Q: The target is molybdopterin-guanine dinucleotide biosynthesis protein B from a Thorarchaeota archaeon.

Target sequence: MRVFSVSGFSGTGKTTLMEAIVREILSQGYAVITVKSSQHDPKEEEGTDTWKHQLAGAIESIFYGPSNKEKSLKEIVGNSVSDFLIVEGMKTSPIPKFWCIGNSPLGDTIPTQVLAIISWDSGKVENKYGIPILEPENIDQIVSIIIKEAIELDKLNL

Starting binder: NVEKLKKEEAKLRKEINKYTAELKRIARRIKSSKSERERRRLRREMRKVAKKKFKTIEEGQRVFKARKAAEAIEALNQ

In silico complex, binder last:
């Protein structure tokens, strides 16, 4: 199982991009599971009453929050069978990742292992870091990076 | 009709759970397969089931929005 992260601050389109990534990975016939890293466990109402539980087509969606934070990421996914694991969050981890900035300017710092910046308006983003700047519509290229650069979860100490 | 919409949501959630279970089964068969031809067939099947799941989720989102609108209207008329 190979892992990749979609990271960024709140309101930068991470969840919408996660849904698009999951749809595209499955459209190519690969299994995908997702983990959302959160500071609180999901409310039961959100799990039962909202159709915006957004990991459309994911085989399994897992919350990684206070109730299971003592477990490693490997322990959280357990014996799940998938080609890919896509993590929403864990921006300080060594997981290869996208950095979502929405419509914001690119900040003075970014996390480690950022392989592309995802912006709603890439033409207005100064390329300070020499890495690709993509838009969410570039889903073929976005998923191509994941398939190429995702690393075995077993090679990470998470 | 709020109750009719709630029943439709419950039906659609059962369909989604069925598709998710089928996707899990297909993933296990892909992992255990020793035939590239069988794996390609199973990946095509996975794409088909995933498409059904996506369409069902989209319908569920529409029904949920309609139910919330109906609940708001009923609350105003009380």
């Amino acid at each position: 199982m190979r892992v990749f992260s979609v990271s960024g601050f709140s309101g930068t389109g991470k969840t919408t991009l996660m849904e698009a990534i999951v749809r595209e990975i499955l459209s190519q016939g690969y299994a995908v599971i997702t983990v959302k890293s959160s500071q609180h466990d999901p409310k039961e109402e959100e799990g039962t009453d909202t159709w915006k539980h957004q990991l459309a087509g994911a085989i399994e969606s897992i919350f990684y929050g206070p109730s299971n934070k003592e477990k490693s990421l490997k322990e959280i996914v357990g014996n799940s069978v998938s080609d890919f694991l896509i993590v929403e969050g864990m921006k300080t981890s060594p997981i290869p990742k996208f950095w979502c900035i929405g419509n914001s300017p690119l900040g003075d710092t970014i996390p480690t292992q950022v392989l592309a910046i995802i912006s709603w308006d890439s033409g207005k983003v100064e390329n300070k870091y020499g890495i690709p700047i993509l838009e969410p519509e570039n889903i073929d290229q976005i998923v191509s990076i994941i398939i190429k650069e995702a690393i075995e979860l077993d090679k990470l100490n998470l | 009709n709020v109750e009719k919409l709630k029943k439709e949501e419950a039906k659609l959630r059962k369909e989604i759970n069925k598709y998710t279970a089928e996707l899990k089964r297909i993933a296990r068969r892909i992992k255990s397969s020793k035939s590239e031809r069988e794996r390609r067939r199973l990946r095509r099947e996975m794409r088909k089931v995933a498409k059904k799941k996506f369409k069902t989720i989209e319908e569920g989102q529409r029904v949920f929005k309609a139910r919330k609108a109906a609940e708001a209207i009923e609350a105003l008329n009380q």

A: All structures and outcomes here are computed predictions, not measurements.

Q: Were the binder to carry R43N, how would it fare against the starting sequence?

A: Likely far worse. The binder's Arg43, in its second helix, forms a salt bridge with target Asp83, hydrogen-bonds to the Gly29 backbone and lies against Tyr30. Asparagine is shorter and uncharged, so it probably cannot tie these sites together, and no reliable complex emerges.

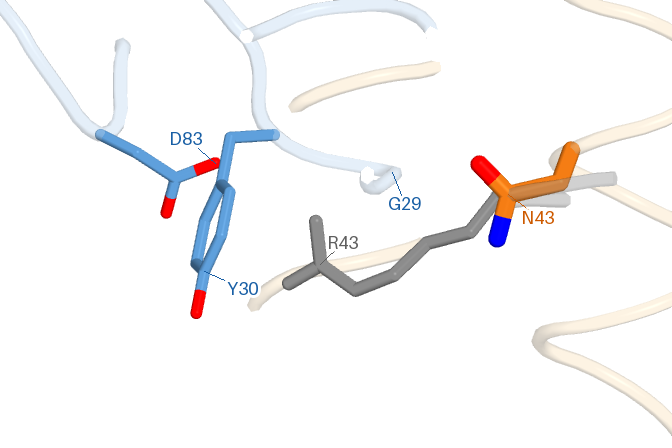
R43N near target Gly29, Tyr30 and Asp83, with the old side chain gray, the new one orange and target residues blue. These views use one predicted model apiece and draw its polar contacts as dashes; the text counts only contacts that most of the models share.

Q: What does K24P do to affinity?

A: Predicted affinity falls sharply. Binder Lys24 rests against target Ile59. Proline shortens that side chain and probably distorts the first helix, and the binder's placement becomes uncertain.

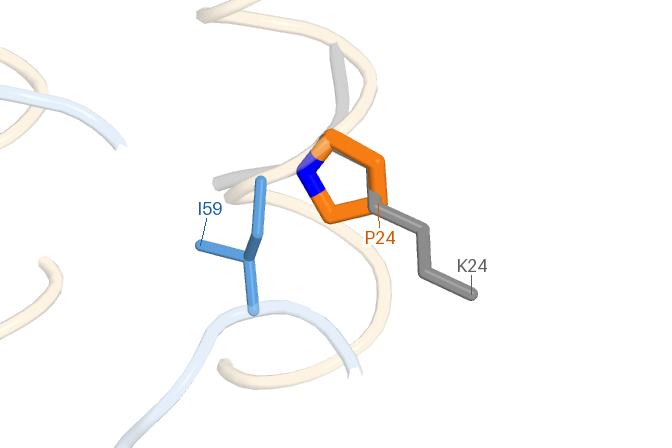
K24P beside target Ile59.

Q: How should T20W rank against the parent sequence, meaning the best design so far?

A: Far below it, by prediction. Thr20, in the binder's first helix, only grazes target Ile59. Tryptophan may be too bulky here, though no dependable pose is available to confirm that.

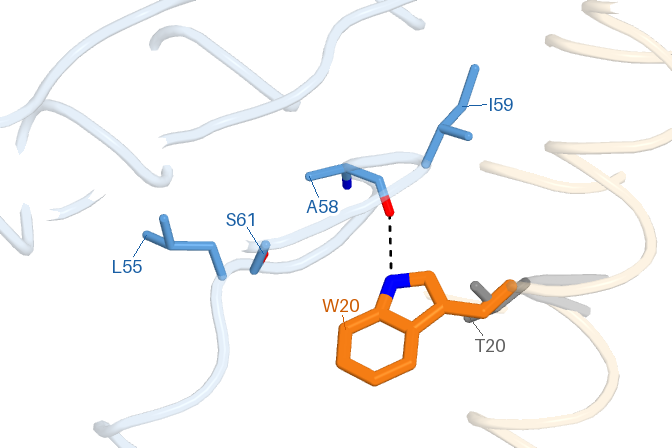
T20W with target Leu55, Ala58, Ile59 and Ser61.

Q: In what direction, if any, would R47N move binding?

A: Steeply downward, as modelled. The binder's Arg47 stretches from the second helix across target Ser27, Gln28 and Gly29, where a helix turns into a loop. Asparagine presumably lacks the reach, and the design has no convincing docked position.

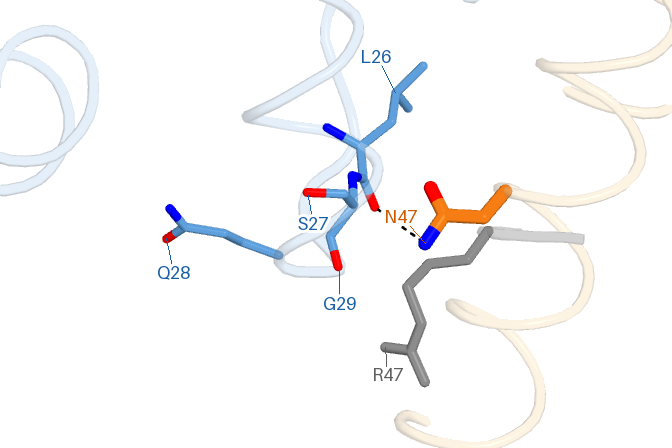
R47N with target Leu26, Ser27, Gln28 and Gly29.

Q: Would skipping R13Y+R43V mean missing a better binder?

A: No, predicted binding collapses, with no trustworthy pose. The binder gives up both Arg13, which leans on target Trp51, and Arg43, which pairs with target Asp83. Given R43N, losing Arg43 could suffice, so the effect of Tyr13 is unknown.

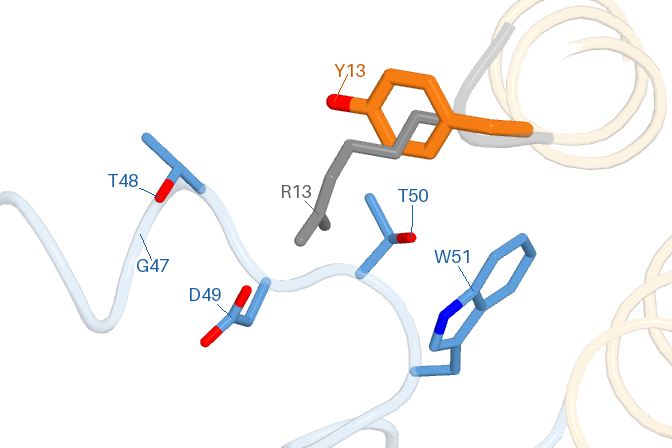
R13Y with target Gly47, Thr48, Asp49, Thr50 and Trp51.

Q: How would a binder carrying E9I fare?

A: Likely worse than the parent sequence. Glu9, early in the binder's first helix, both touches target Trp51 and hydrogen-bonds to it. Isoleucine keeps the contact but cannot form the bond, suggesting that the polar end matters.

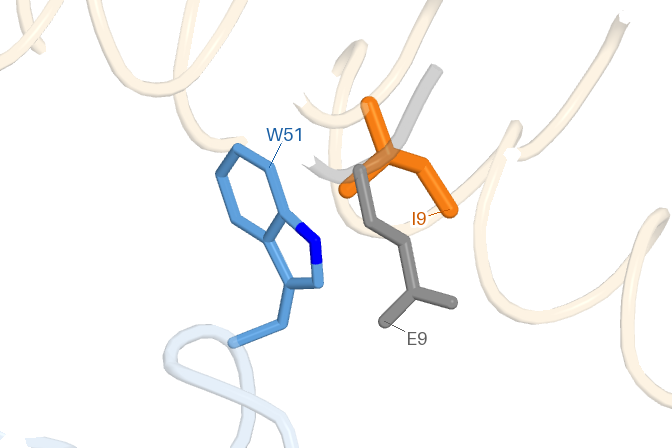
E9I beside target Trp51.

Q: What is the effect of R47H on affinity?

A: It is predicted to decrease. Binder His47 merely brushes target Leu26 instead of covering Ser27 through Gly29. The binder's Arg43 also loses its bond to target Gly29 and its contact with Tyr30. As with asparagine, a shorter side chain seems unable to support this patch.

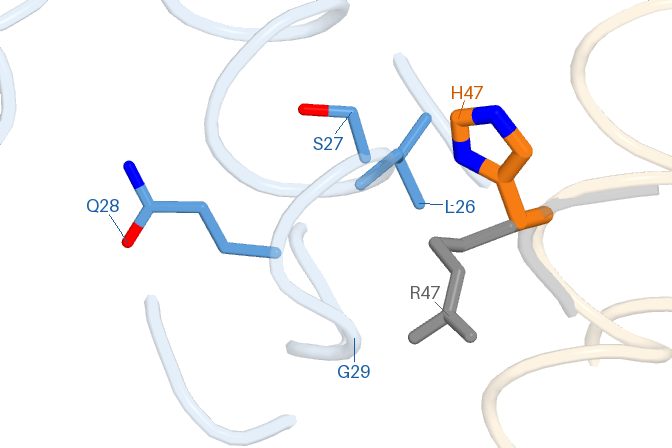
R47H with target Leu26, Ser27, Gln28 and Gly29.

Q: Where does L23F rank?

A: Below the parent sequence in the predictions. Leucine and phenylalanine at this position in the binder's first helix both meet target Ile59. The ring may fit less comfortably, but the contacts do not explain the loss.

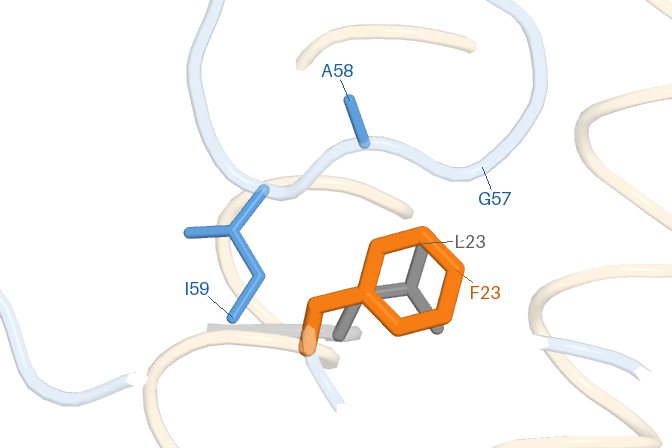
L23F with target Gly57, Ala58 and Ile59.

Q: Which way would I57Y move binding?

A: It is expected to stay about level. Ile57, in the binder's second helix, lightly touches target Trp51 and Gly57. Tyrosine contacts target Trp51 and Ala56 and hydrogen-bonds to the backbones of Trp51 and Gln54, while binder Lys68 gains a salt bridge with target Glu45. These additions bring no clear benefit, so the starting sequence remains the parent.

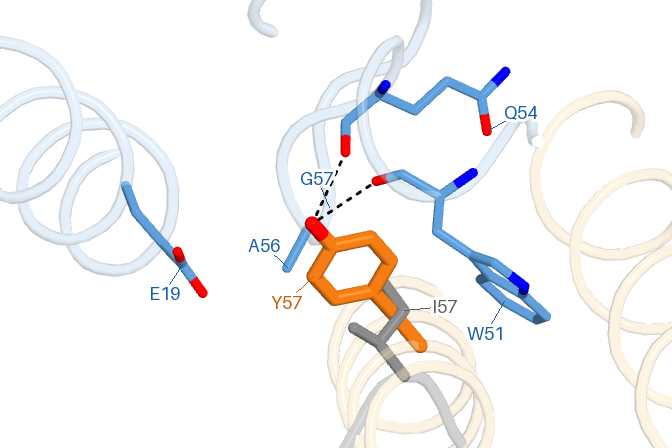
I57Y with target Glu19, Trp51, Gln54, Ala56 and Gly57.

Q: If I leave out F64S, do I miss a better binder?

A: Yes, it is predicted to bind better. Phe64, in the binder's second helix, sits against target Trp51, whereas serine makes no lasting target contact. Removing the ring might ease crowding, although the contacts alone do not account for the gain. F64S joins the parent sequence.

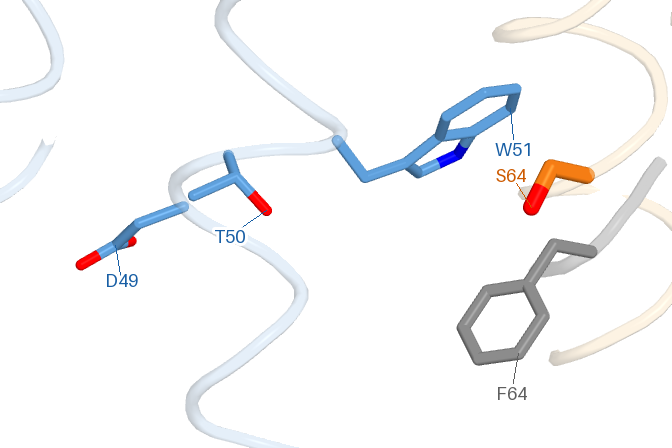
F64S with target Asp49, Thr50 and Trp51.

Q: How would F54Q fare against this new parent sequence?

A: Likely far worse. Binder Phe54 covers target Arg23 and Leu26, while glutamine instead touches target Ala56 and bonds to its backbone. The pose shifts: binder Met46 leaves target Gly29 and Tyr30, binder Lys24 pairs with target Glu60, and binder Ala27 meets target Val81. The ring's nonpolar surface appears to hold the second helix in place.

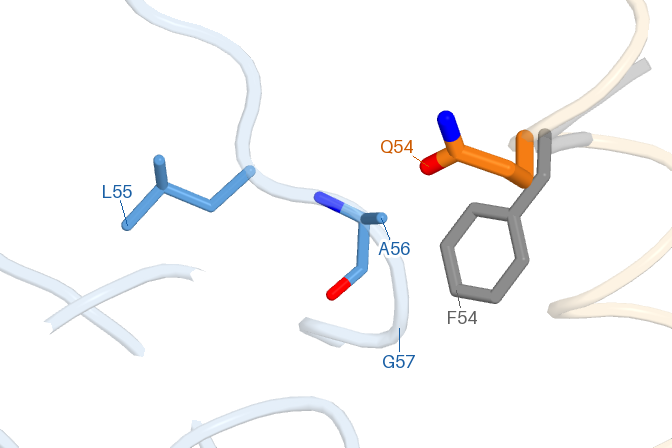
F54Q with target Leu55, Ala56 and Gly57, the old binder overlaid on the new pose.

Q: How does I16A affect affinity?

A: Modelled affinity decreases. In this parent, the binder's Ile16, in the first helix, has no persistent target contact, and alanine just skims target Trp51 and Gln54. Binder Leu12 and Ile57 gain contact with target Trp51, and binder Arg13 bonds to target Thr50. Those changes leave the decline unexplained.

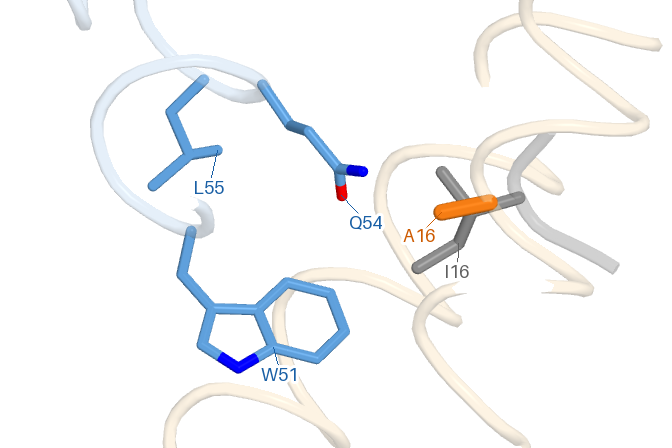
I16A with target Trp51, Gln54 and Leu55.

Q: How should I16A+E58D rank?

A: Above the parent sequence, by prediction. Binder Ala16 again skims target Trp51, and the new contacts of binder Leu12 and Arg13 return. Binder Glu58 pairs with target Arg23 in the starting design but not steadily in this parent, and Asp58 restores that salt bridge. Since I16A alone does worse, E58D makes the difference here, perhaps because the shorter acid positions its charge better. Both mutations carry forward.

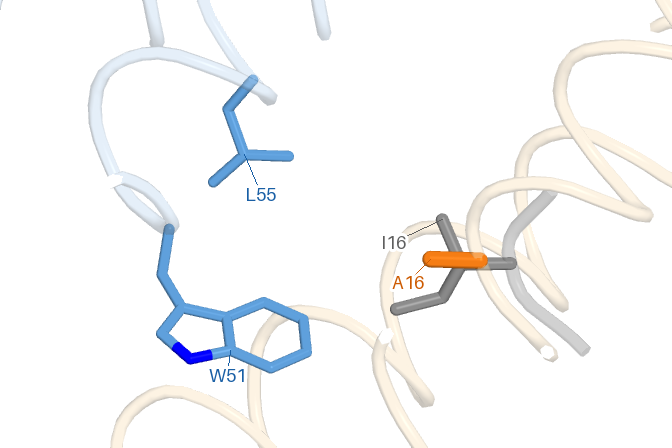
I16A, from the double mutant, with target Trp51 and Leu55.

Q: In what direction would K55E move binding?

A: Neither way appreciably, as computed. Neither lysine nor glutamate at this position in the binder's second helix stays in contact with the target, which probably explains why reversing the charge matters little. The parent sequence stands.

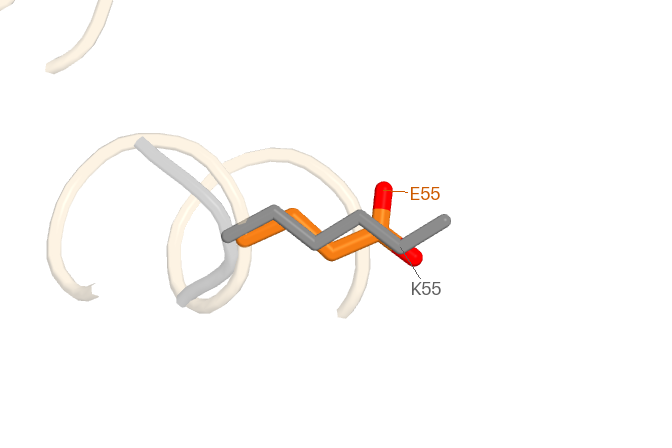
K55E, with no target residue close enough to be drawn.

Q: Would passing over M46F cost me a better binder?

A: No, it is expected to bind about the same. Methionine and phenylalanine at binder position 46 both nestle against target Leu26, Gly29, Tyr30 and Ala31, although with the ring binder Arg43 loses its packing against Gly29. Either nonpolar side chain seems adequate, and Met46 stays.

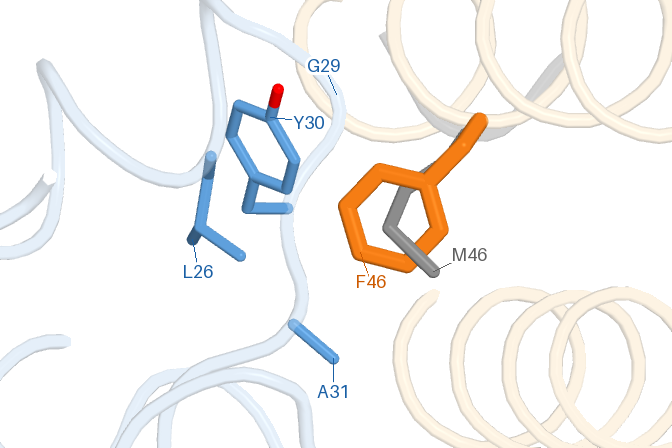
M46F with target Leu26, Gly29, Tyr30 and Ala31.

Q: Were the binder to carry K53W, how would it fare?

A: Likely better. Lys53, in the binder's second helix, hydrogen-bonds to the backbone of target Ala58. Tryptophan trades that bond for contact with target Leu26, Gln54, Leu55 and Ala58, plausibly burying a largely nonpolar patch. Binder Phe54 also reaches target Leu55, and binder Gln61 bonds to target Asp49. K53W is kept.

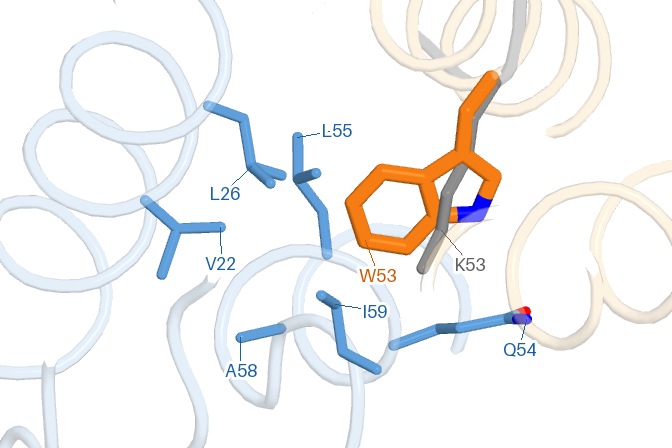
K53W with target Val22, Leu26, Gln54, Leu55, Ala58 and Ile59.

Q: Which design is best overall?

A: The one carrying I16A+K53W+E58D+F64S, which is predicted to bind far better than the starting sequence, with a confidently modelled interface.

Its sequence is: NVEKLKKEEAKLRKEANKYTAELKRIARRIKSSKSERERRRLRREMRKVAKKWFKTIDEGQRVSKARKAAEAIEALNQ

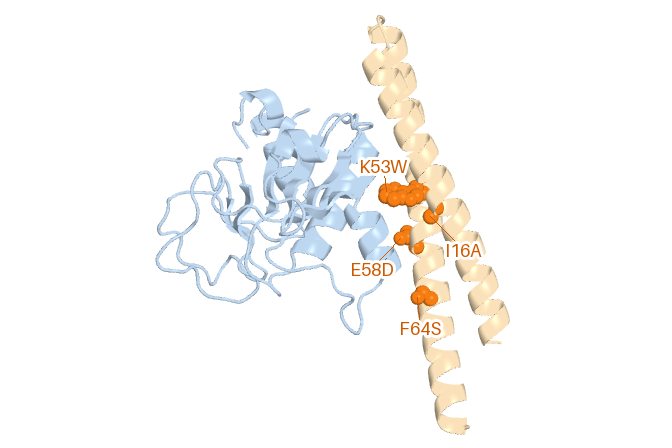
The final complex, with the target pale blue, the binder pale orange and side chains that differ from the start as orange spheres.

Q: What does this target want from a binder?

A: The predictions favor a nonpolar center with polar contacts around it. The binder's aromatic Trp53 and Phe54 cover target Leu26 and Leu55, with methionine or phenylalanine at binder position 46 alongside. Long arginines suit binder positions 43 and 47, spanning the target's Ser27 to Tyr30 stretch, with Arg43 also reaching target Asp83. Binder Asp58 supplies an acid for target Arg23.

Around target Trp51, they favor a hydrogen-bonding glutamate at binder position 9 and serine over phenylalanine at 64. Binder Ala16 is supported only together with Asp58. Facing target Ile59, the binder's Thr20, Leu23 and Lys24 are preferred to the replacements tried.

They argue against shortening binder Arg43 or Arg47, making position 54 polar, putting large rings at 20 or 23, and placing proline at 24 within the first helix.